The target is a DNA-binding MarR family transcriptional regulator from Pseudomonadota.

Target sequence: MQNKVDLVNQVDDTAEQIFESIHTLMHQYRALQFAAIRADELGLTHMEGKVLGYFSRHPGASQSDLAQHSGRDKAQLTRLIARLKEAGLLQAHADARDRRTVRLTLTAEGEALHDTLRQQGRQLAAKAMGGIAAAQRRELLQLLQQVKCNLDQPD

Starting minibinder sequence: MTLLEKFAEILEENKDEVNDPYWAYKVLKKFKEKYGKEALKELLKILEDVMQDPESPYLKGFTPEEKERLYQFLFFYDGELGSGMFKELVNQ

Co-folded model of the target and the binder:
Amino acid sequence: MQNKVDLVNQVDDTAEQIFESIHTLMHQYRALQFAAIRADELGLTHMEGKVLGYFSRHPGASQSDLAQHSGRDKAQLTRLIARLKEAGLLQAHADARDRRTVRLTLTAEGEALHDTLRQQGRQLAAKAMGGIAAAQRRELLQLLQQVKCNLDQPD
Amino acid sequence: MTLLEKFAEILEENKDEVNDPYWAYKVLKKFKEKYGKEALKELLKILEDVMQDPESPYLKGFTPEEKERLYQFLFFYDGELGSGMFKELVNQ
Repeated sequence: MQNKVDLVNQVDDTAEQIFESIHTLMHQYRALQFAAIRADELGLTHMEGKVLGYFSRHPGASQSDLAQHSGRDKAQLTRLIARLKEAGLLQAHADARDRRTVRLTLTAEGEALHDTLRQQGRQLAAKAMGGIAAAQRRELLQLLQQVKCNLDQPD
Repeated sequence: MTLLEKFAEILEENKDEVNDPYWAYKVLKKFKEKYGKEALKELLKILEDVMQDPESPYLKGFTPEEKERLYQFLFFYDGELGSGMFKELVNQ
């Protein structure tokens, strides 16, 4: 009789402990990401790094594409994009079909800076997974994906 | 003082709690408690501008140390926007 109550409490505690751990983990992970960016003195804000990543994955996209993707105000992104172009990290091209549309790609310097940010992310992720075998990492990922699927259900 | 300068004071007063997983929420809640909901709404617009523009006029007069604390806050804030917890502060 006592065991049934303990099992229910243990299951509820375990599920809540998992979500609290995920929250705490993400906070700690973000703190380490921020410290790594500042330690290398790359001179980029967080948002500038995200924009470089976007155009690395979507070369030739427009500013309107970025605004739609991010859900951010186009006018505010205009200033950010202008700074990245002035810094030599983005380059603009006129669209062959609509010359009013500006298409953006990373410069060689922009690609190198983005690669540095990606390498920092990979190094931090590798450190975080230290002592966890590849099969266990795949299982963890599958379990997290299942949790996400459960949360996406309408009810 | 500007709203951003007022917020920077709250960040300074709470700098030792940055390891609290709810730190970004708690400092915004303290700002709301001190300055009210309408000031919080305005602050969030200013934070969005600063997050997208490192040369924002709102940053004039900020020391490097003050900017660092603000950028650290914005890193957590941006990462937690999808949770909806900041919308709750605005909506009461």

Every structure and binding outcome described here is a computational prediction, with no measurement behind it.

Round 1 makes the substitution E55N in a loop of the binder, where Glu55 only grazes the target's Arg83. Predicted affinity is essentially unchanged. Asn55 stays just as far out on the edge of Arg83, which suggests that the negative charge contributes little in this pose. The starting design remains the parent, the best design so far and the one on which the next substitution is made.

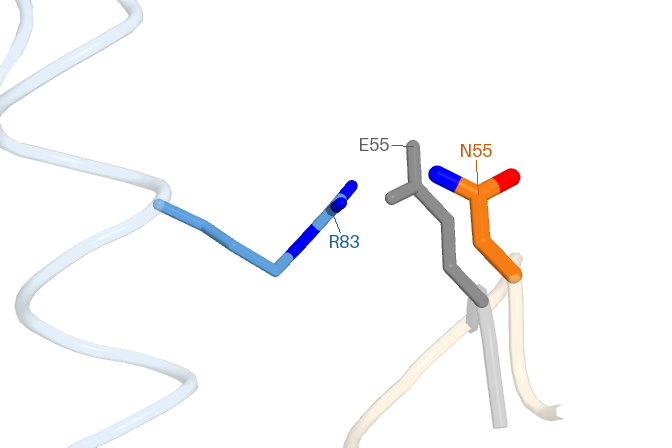
E55N beside the target's Arg83, with the old side chain in gray, the new one in orange and target residues in blue. The close-ups each come from a single predicted structure, whose polar contacts are dashed; a bond that most other predictions lack is treated as absent in the text.

Round 2 tries F75D in the binder's fourth helix. The Phe75 ring lies against the target's Arg30, Gln33, Phe34, Ile37 and His46. The substitution is predicted to impair binding severely. No reliable pose emerges, so there are no new contacts to inspect. A plausible reading is that a short carboxylate cannot cover the surface that a ring covers, and is costly to strip of water beside nonpolar side chains. The parent keeps Phe75.

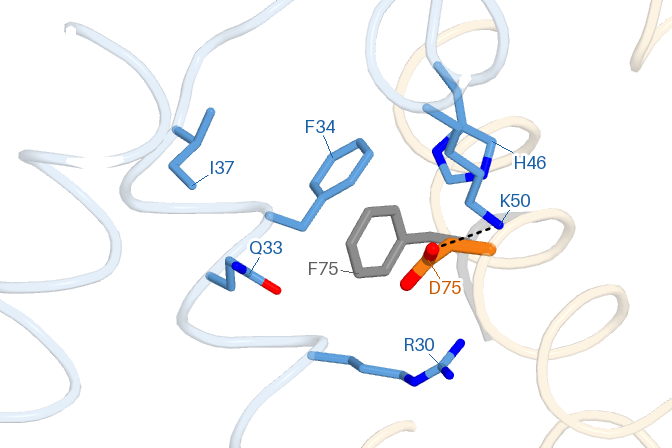
F75D among the target's Arg30, Gln33, Phe34, Ile37, His46 and Lys50.

Round 3 moves one turn back along that helix with Y71E, replacing a tyrosine that rests on the target's Phe34. Predicted affinity rises. Glu71 reaches a different part of the target, lying against Thr45 and hydrogen bonding to both the backbone and the side chain of His46. The binder's Phe75 loses touch with the target's Ile37, but the new polar anchor appears to be worth more than that contact and the tyrosine's packing together. Y71E is carried forward.

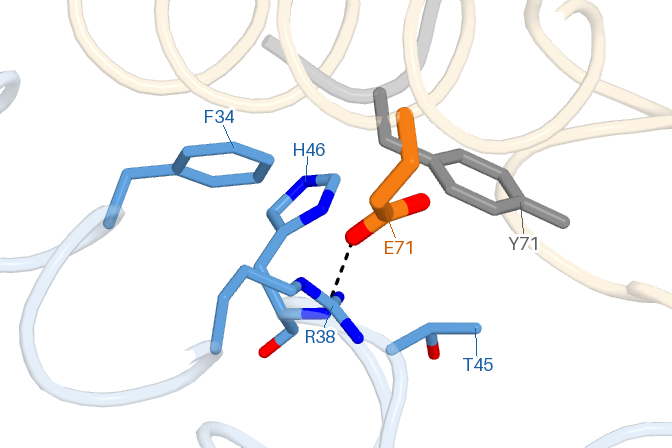
Y71E with the target's Phe34, Arg38, Thr45 and His46.

In round 4 the substitution is F75H. In the current parent, Phe75 sits against the target's Arg30, Gln33, Phe34 and His46. The modelled interaction gets stronger. His75 still packs against Arg30, Phe34 and His46, and adds hydrogen bonds to the Arg30 backbone and to His46. Imidazole keeps the flat ring that aspartate lacked while offering nitrogens that can donate or accept hydrogen bonds, which probably suits a site that is part aromatic and part polar. His75 joins Glu71 in the parent.

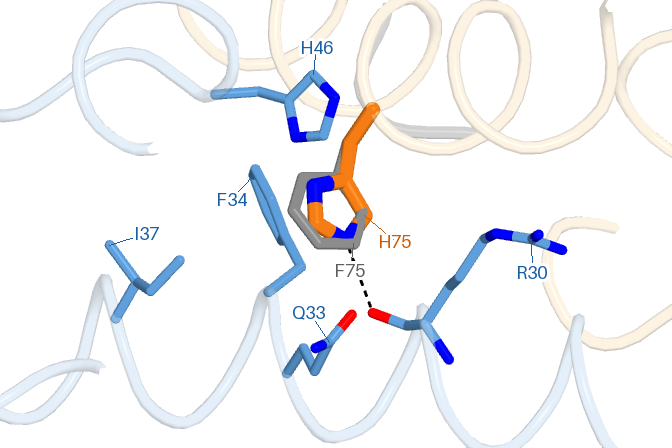
F75H surrounded by the target's Arg30, Gln33, Phe34, Ile37 and His46.

Round 5 tests E80Q, also in the fourth helix, where Glu80 is only marginally in contact with the target's His23, His27 and Arg30. The change is predicted to destabilize the complex. Gln80 has the same faint contacts, so they do not explain the loss. One possibility is that the carboxylate is attracted to Arg30 and the nearby histidines from a distance, which a neutral amide would not reproduce. Glu80 stays.

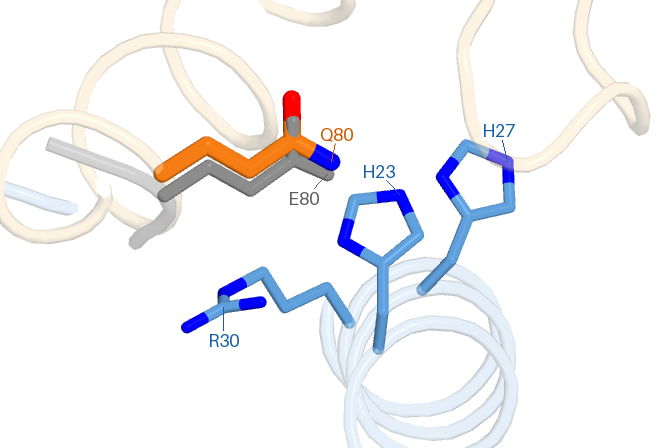
E80Q near the target's His23, His27 and Arg30.

Round 6 shortens the binder's Gln72, which leans on the target's Phe34, by one methylene through Q72N. Predicted affinity falls sharply. Asn72 still touches Phe34, but contacts shift elsewhere. The binder's Glu68 loses its packing and salt bridge with the target's Arg38, and its Tyr22 stops packing on the target's Glu20. Meanwhile the binder's Pro21 gains a backbone hydrogen bond to the target's His27, and its Gln52 gains contacts with the target's Gln76 backbone and Leu77. The shorter side chain may seat the helix differently, and asparagine is also a poorer helix former, though neither is a certain cause of so large a drop. The substitution is discarded.

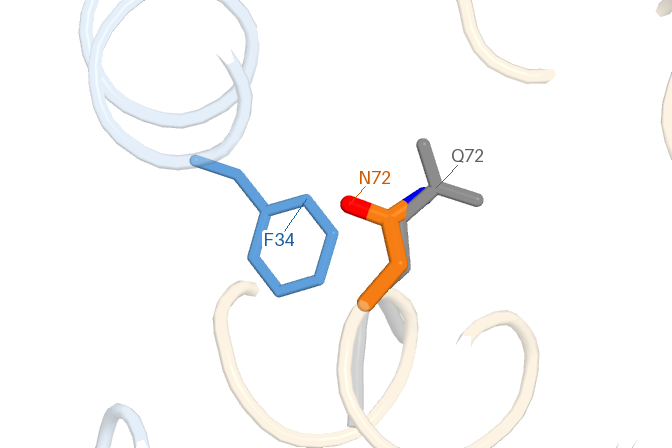
Q72N against the target's Phe34.

Round 7 combines Q52S and F76M. Gln52, in the binder's third helix, packs against the target's Arg72 and Gln76 and hydrogen bonds to the latter, while the binder's Phe76 covers the target's His27, Arg30 and Ala31. Predicted binding holds about level. Ser52 keeps only the packing on Gln76, and Met76 reaches the same residues as the ring did. Unless the two effects cancel, the glutamine's hydrogen bond seems dispensable and a flexible nonpolar chain can serve at position 76. Neither substitution is adopted.

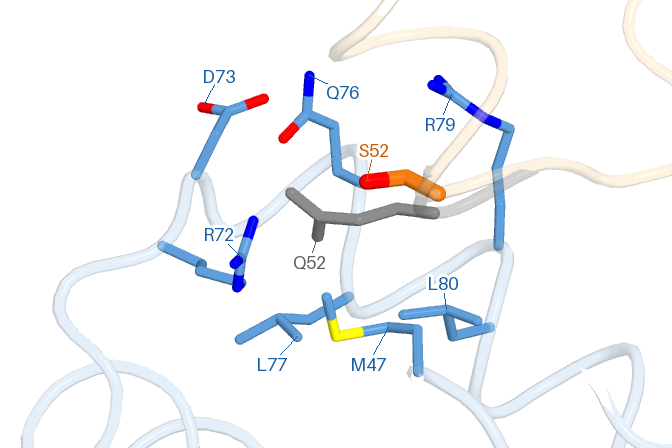
Q52S with the target's Met47, Arg72, Asp73, Gln76, Leu77, Arg79 and Leu80.

Round 8 pairs E71L with F76L. The parent's Glu71 lies on the target's Thr45 and hydrogen bonds to the His46 backbone, and its Phe76 rests on the target's His27, Arg30 and Ala31. The modelled interaction gets weaker. Leu76 keeps the partners of Phe76, but Leu71 leaves Thr45 and His46 for Phe34, where the original tyrosine lay. The binder's Glu68 also settles on Phe34, and the target's His23 gains a hydrogen bond from the binder's Glu80 while losing one to the backbone of its Pro21. Loss of the Glu71 anchor is the likelier cause, although this round cannot separate the two substitutions. The parent is unchanged.

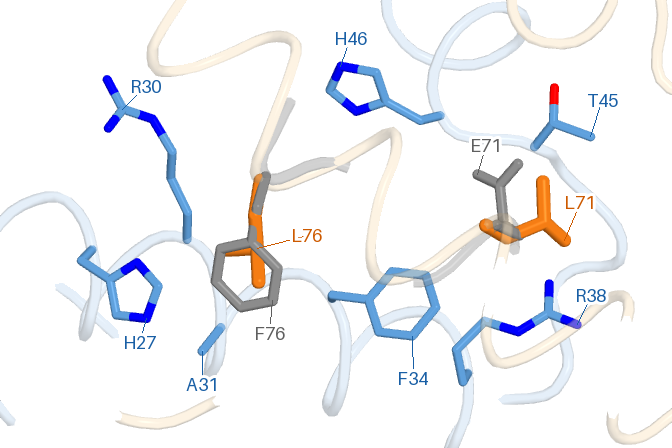
F76L and E71L with the target's His27, Arg30, Ala31, Phe34, Arg38, Thr45 and His46.

Round 9 introduces M51I in the binder's third helix, where Met51 packs against the target's Met47. Predicted affinity hardly moves. Ile51 makes the same contact, so this spot seems content with a medium-sized nonpolar side chain, whether straight or branched. With nothing gained, Met51 is retained.

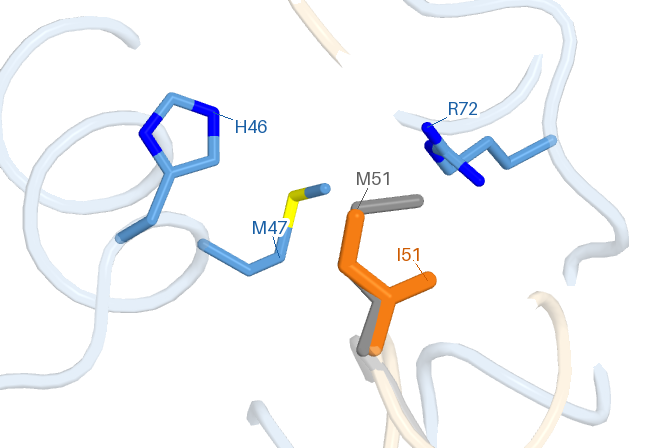
M51I next to the target's His46, Met47 and Arg72.

Round 10 makes E71W alone, again replacing the glutamate that sits on the target's Thr45 and bonds to the His46 backbone. This is predicted to impair binding. Trp71 turns to the target's Phe34, as does the binder's Glu68, and the binder's Tyr22 loses its packing on the target's Glu20. Tyrosine, leucine and tryptophan at position 71 all end up on Phe34, and the inference is that nonpolar contact there, even from a large ring, does not replace a hydrogen bond to His46. Glu71 remains in place.

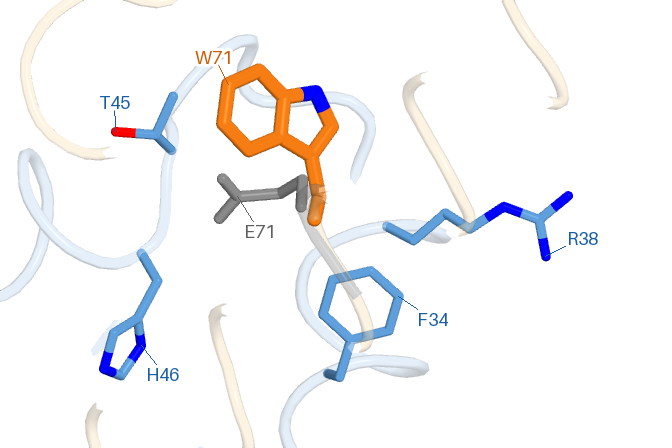
E71W with the target's Phe34, Arg38, Thr45 and His46.

Round 11 brings together W23Y and E48D. Trp23, in the binder's second helix, just brushes the target's His27, and Glu48, in its third, forms a salt bridge with the target's Arg72. Predicted affinity falls. Tyr23 is as peripheral as the tryptophan, while Asp48 gives up the salt bridge and hydrogen bonds to the target's Gln76. The binder's Gln52 gains contacts with the target's Gln76 backbone and Arg79, but the binder's Tyr22, Met51 and Glu68 lose their packing on the target's Glu20, Met47 and Arg38, respectively. Aspartate may be too short to reach Arg72, though an effect of Tyr23 on the binder's own fold cannot be excluded. Both substitutions are dropped.

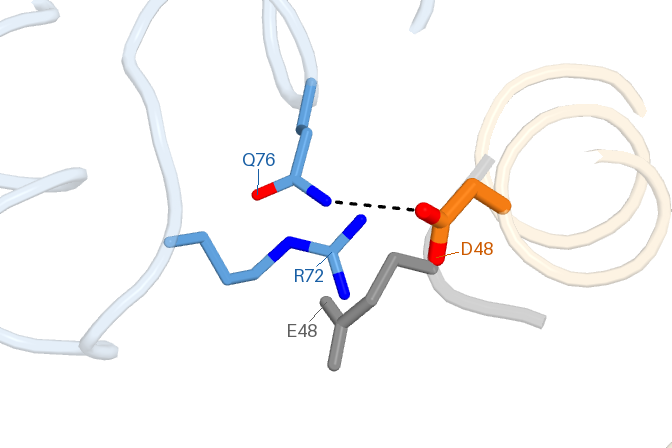
E48D with the target's Arg72 and Gln76.

Round 12 applies Q52F and M85R. The binder's Gln52 packs on the target's Arg72 and Gln76, with a hydrogen bond to Gln76, and Met85, in the binder's fifth helix, lies at the fringe of the target's His23. The pair is predicted to stabilize the complex. Phe52 keeps the packing on Arg72 and Gln76 and extends to the target's Met47, Leu77 and Leu80, whereas Arg85 remains at the fringe. The binder's His75 loses its hydrogen bond to the target's Arg30 backbone. Covering a hydrophobic patch that glutamine left largely unused is the most natural explanation, but neither substitution is tested alone, so the credit belongs to the pair. Both enter the parent.

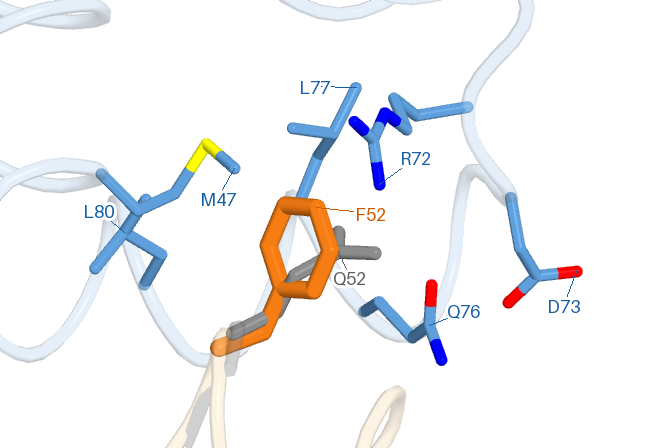
Q52F among the target's Met47, Arg72, Asp73, Gln76, Leu77 and Leu80.

Round 13 restores the original residue at position 75 with H75F. In this parent, His75 packs against the target's Arg30, Gln33, Phe34 and His46 and hydrogen bonds to Gln33. The modelled interaction weakens. Phe75 packs on the same residues but cannot make the hydrogen bond, and an added contact between the binder's Glu71 and the target's Phe34 does not make up the difference. Histidine is thus favored over phenylalanine in two backgrounds, with different hydrogen bond partners, which suggests that a polar ring matters more than any particular bond. His75 is kept.

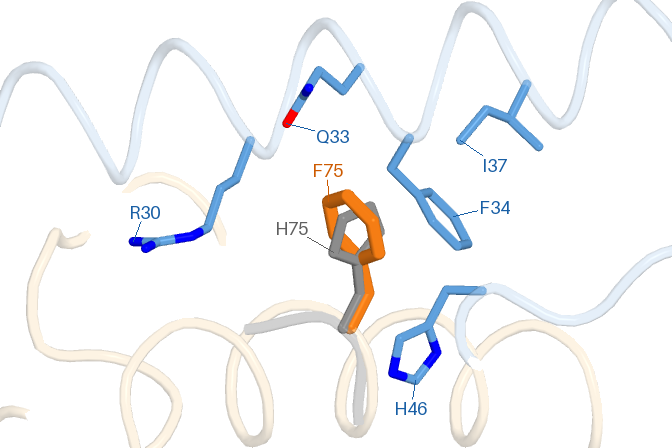
H75F amid the target's Arg30, Gln33, Phe34, Ile37 and His46.

Round 14 consists of P54D and E71R. The binder's Pro54, in a loop, rests on the target's Thr45 and Arg83, and its Glu71 touches Thr45 and bonds to the backbone and side chain of the target's His46. Together the substitutions are predicted to destabilize the complex. Asp54 keeps Thr45 but loses Arg83 despite its complementary charge, and Arg71 abandons the anchor for the target's Phe34. The binder's Met51 comes off His46, while its His75 regains the bond to the target's Arg30 backbone. Arginine cannot accept hydrogen bonds as a carboxylate does, so the result fits the other variants at 71, but losing the rigid proline may also contribute. Neither is carried forward.

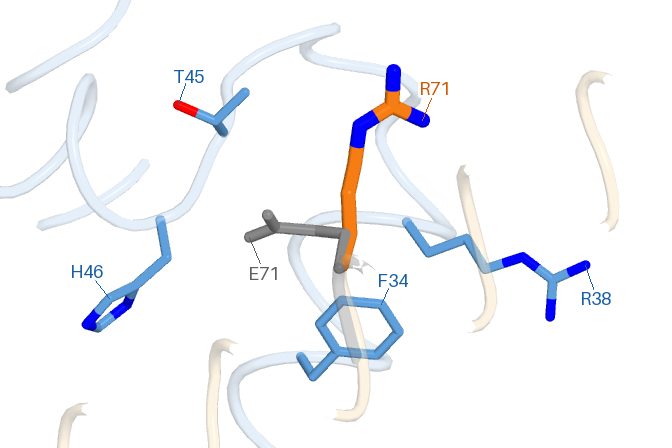
E71R with the target's Phe34, Arg38, Thr45 and His46.

Round 15 adds a hydroxyl through F76Y to the binder ring that covers the target's His27, Arg30 and Ala31. The change is predicted to leave binding much as it was. Tyr76 packs on the same residues and finds no hydrogen bond partner on the target, while the neighboring His75 slips off the target's Phe34. Since every side chain tried at 76 reaches the same surface, the position appears to need nonpolar bulk more than an exact shape. The parent retains Phe76.

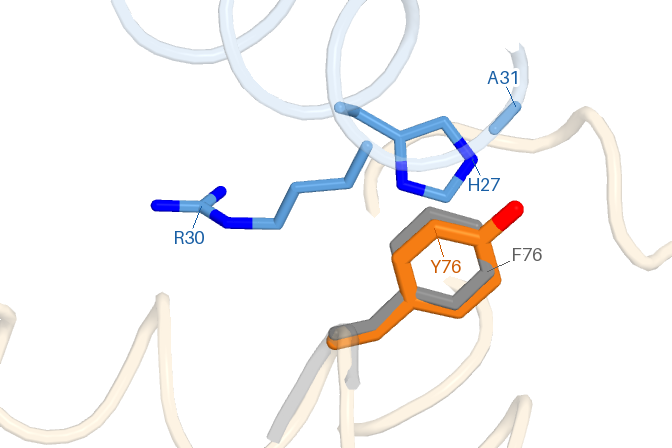
F76Y over the target's His27, Arg30 and Ala31.

Round 16 couples M51F with L74A. The binder's Met51 packs on the target's His46 and Met47, and Leu74, in its fourth helix, has only a glancing contact with His46. The modelled interaction gets much weaker. Phe51 scarcely reaches Met47 and no longer packs on His46, and Ala74 stays marginal. The binder's Glu71 loses its bond to the His46 side chain, and its His75 trades the bond to the target's Gln33 for one to the Arg30 backbone. A rigid ring may fit poorly where methionine and isoleucine both fit, or trimming Leu74 may remove internal support for the binder's helices. The two causes cannot be told apart, and both substitutions are rejected.

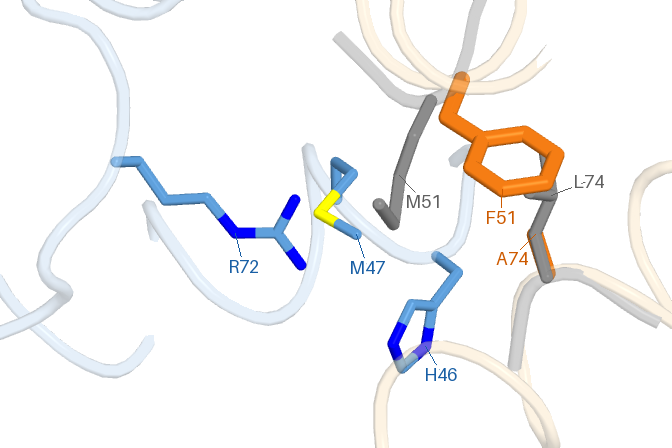
M51F and L74A near the target's His46, Met47 and Arg72.

Round 17 removes a hydroxyl with Y22F. Tyr22, in a binder loop, hydrogen bonds to the target's Glu20 and packs against both Glu20 and His23. Predicted affinity falls. Phe22 holds on to His23 but loses Glu20 altogether, and farther away the binder's His75 stops packing on the target's Phe34. The hydroxyl probably matters because it ties this loop to the Glu20 carboxylate. Tyr22 stays.

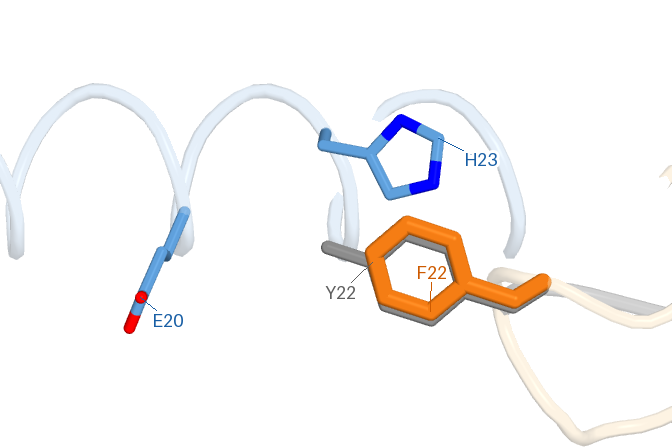
Y22F beside the target's Glu20 and His23.

The best design overall is the one from round 12, which carries Q52F, Y71E, F75H and M85R. Its predicted binding is far stronger than that of the starting design, and its interface is modelled with confidence.

Final sequence: MTLLEKFAEILEENKDEVNDPYWAYKVLKKFKEKYGKEALKELLKILEDVMFDPESPYLKGFTPEEKERLEQFLHFYDGELGSGRFKELVNQ

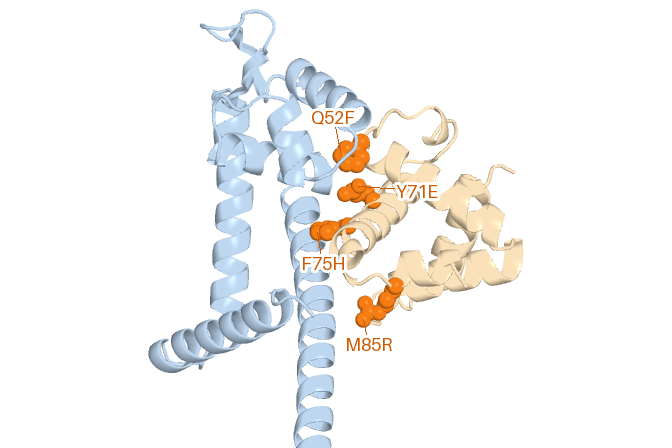
The whole final complex, with the target in pale blue, the binder in pale orange and the side chains that differ from the start as orange spheres.

Against this target, the predictions favor a binder helix that combines packing with well-placed polar groups across the target's Arg30, Gln33, Phe34, Thr45 and His46. On the binder, that means glutamate at 71 to hydrogen bond to His46, histidine at 75 as a ring that can both pack and bond, and glutamine at 72 against Phe34. Binder position 76 takes a bulky, mostly nonpolar residue over the target's His27, Arg30 and Ala31: phenylalanine and tyrosine both serve, and methionine probably does. The binder's Asp78, bridging to the target's Lys50 and Arg72, and its Gly79, whose backbone bonds to the target's Arg30, are present in both the starting and final interfaces but untested.

On the binder's third helix, the models favor methionine or isoleucine at 51 against the target's Met47 and, on evidence shared with M85R, phenylalanine at 52 over the target's Met47, Leu77 and Leu80. Acidic binder residues around them meet the target's Arg72, Arg79 and Arg83, although the charge at 55 appears optional in the starting design. The binder loop from Val18 to Tyr22 holds the target's His23 and His27 through backbone hydrogen bonds, and does best with the tyrosine hydroxyl that reaches the target's Glu20.

The predictions argue most strongly against aspartate at binder position 75, asparagine at 72, and the combination of Phe51 with Ala74. They also disfavor trading the Glu71 anchor for packing on the target's Phe34, neutralizing the binder's Glu80, removing the Tyr22 hydroxyl and, less certainly, shortening its Glu48 or replacing its Pro54.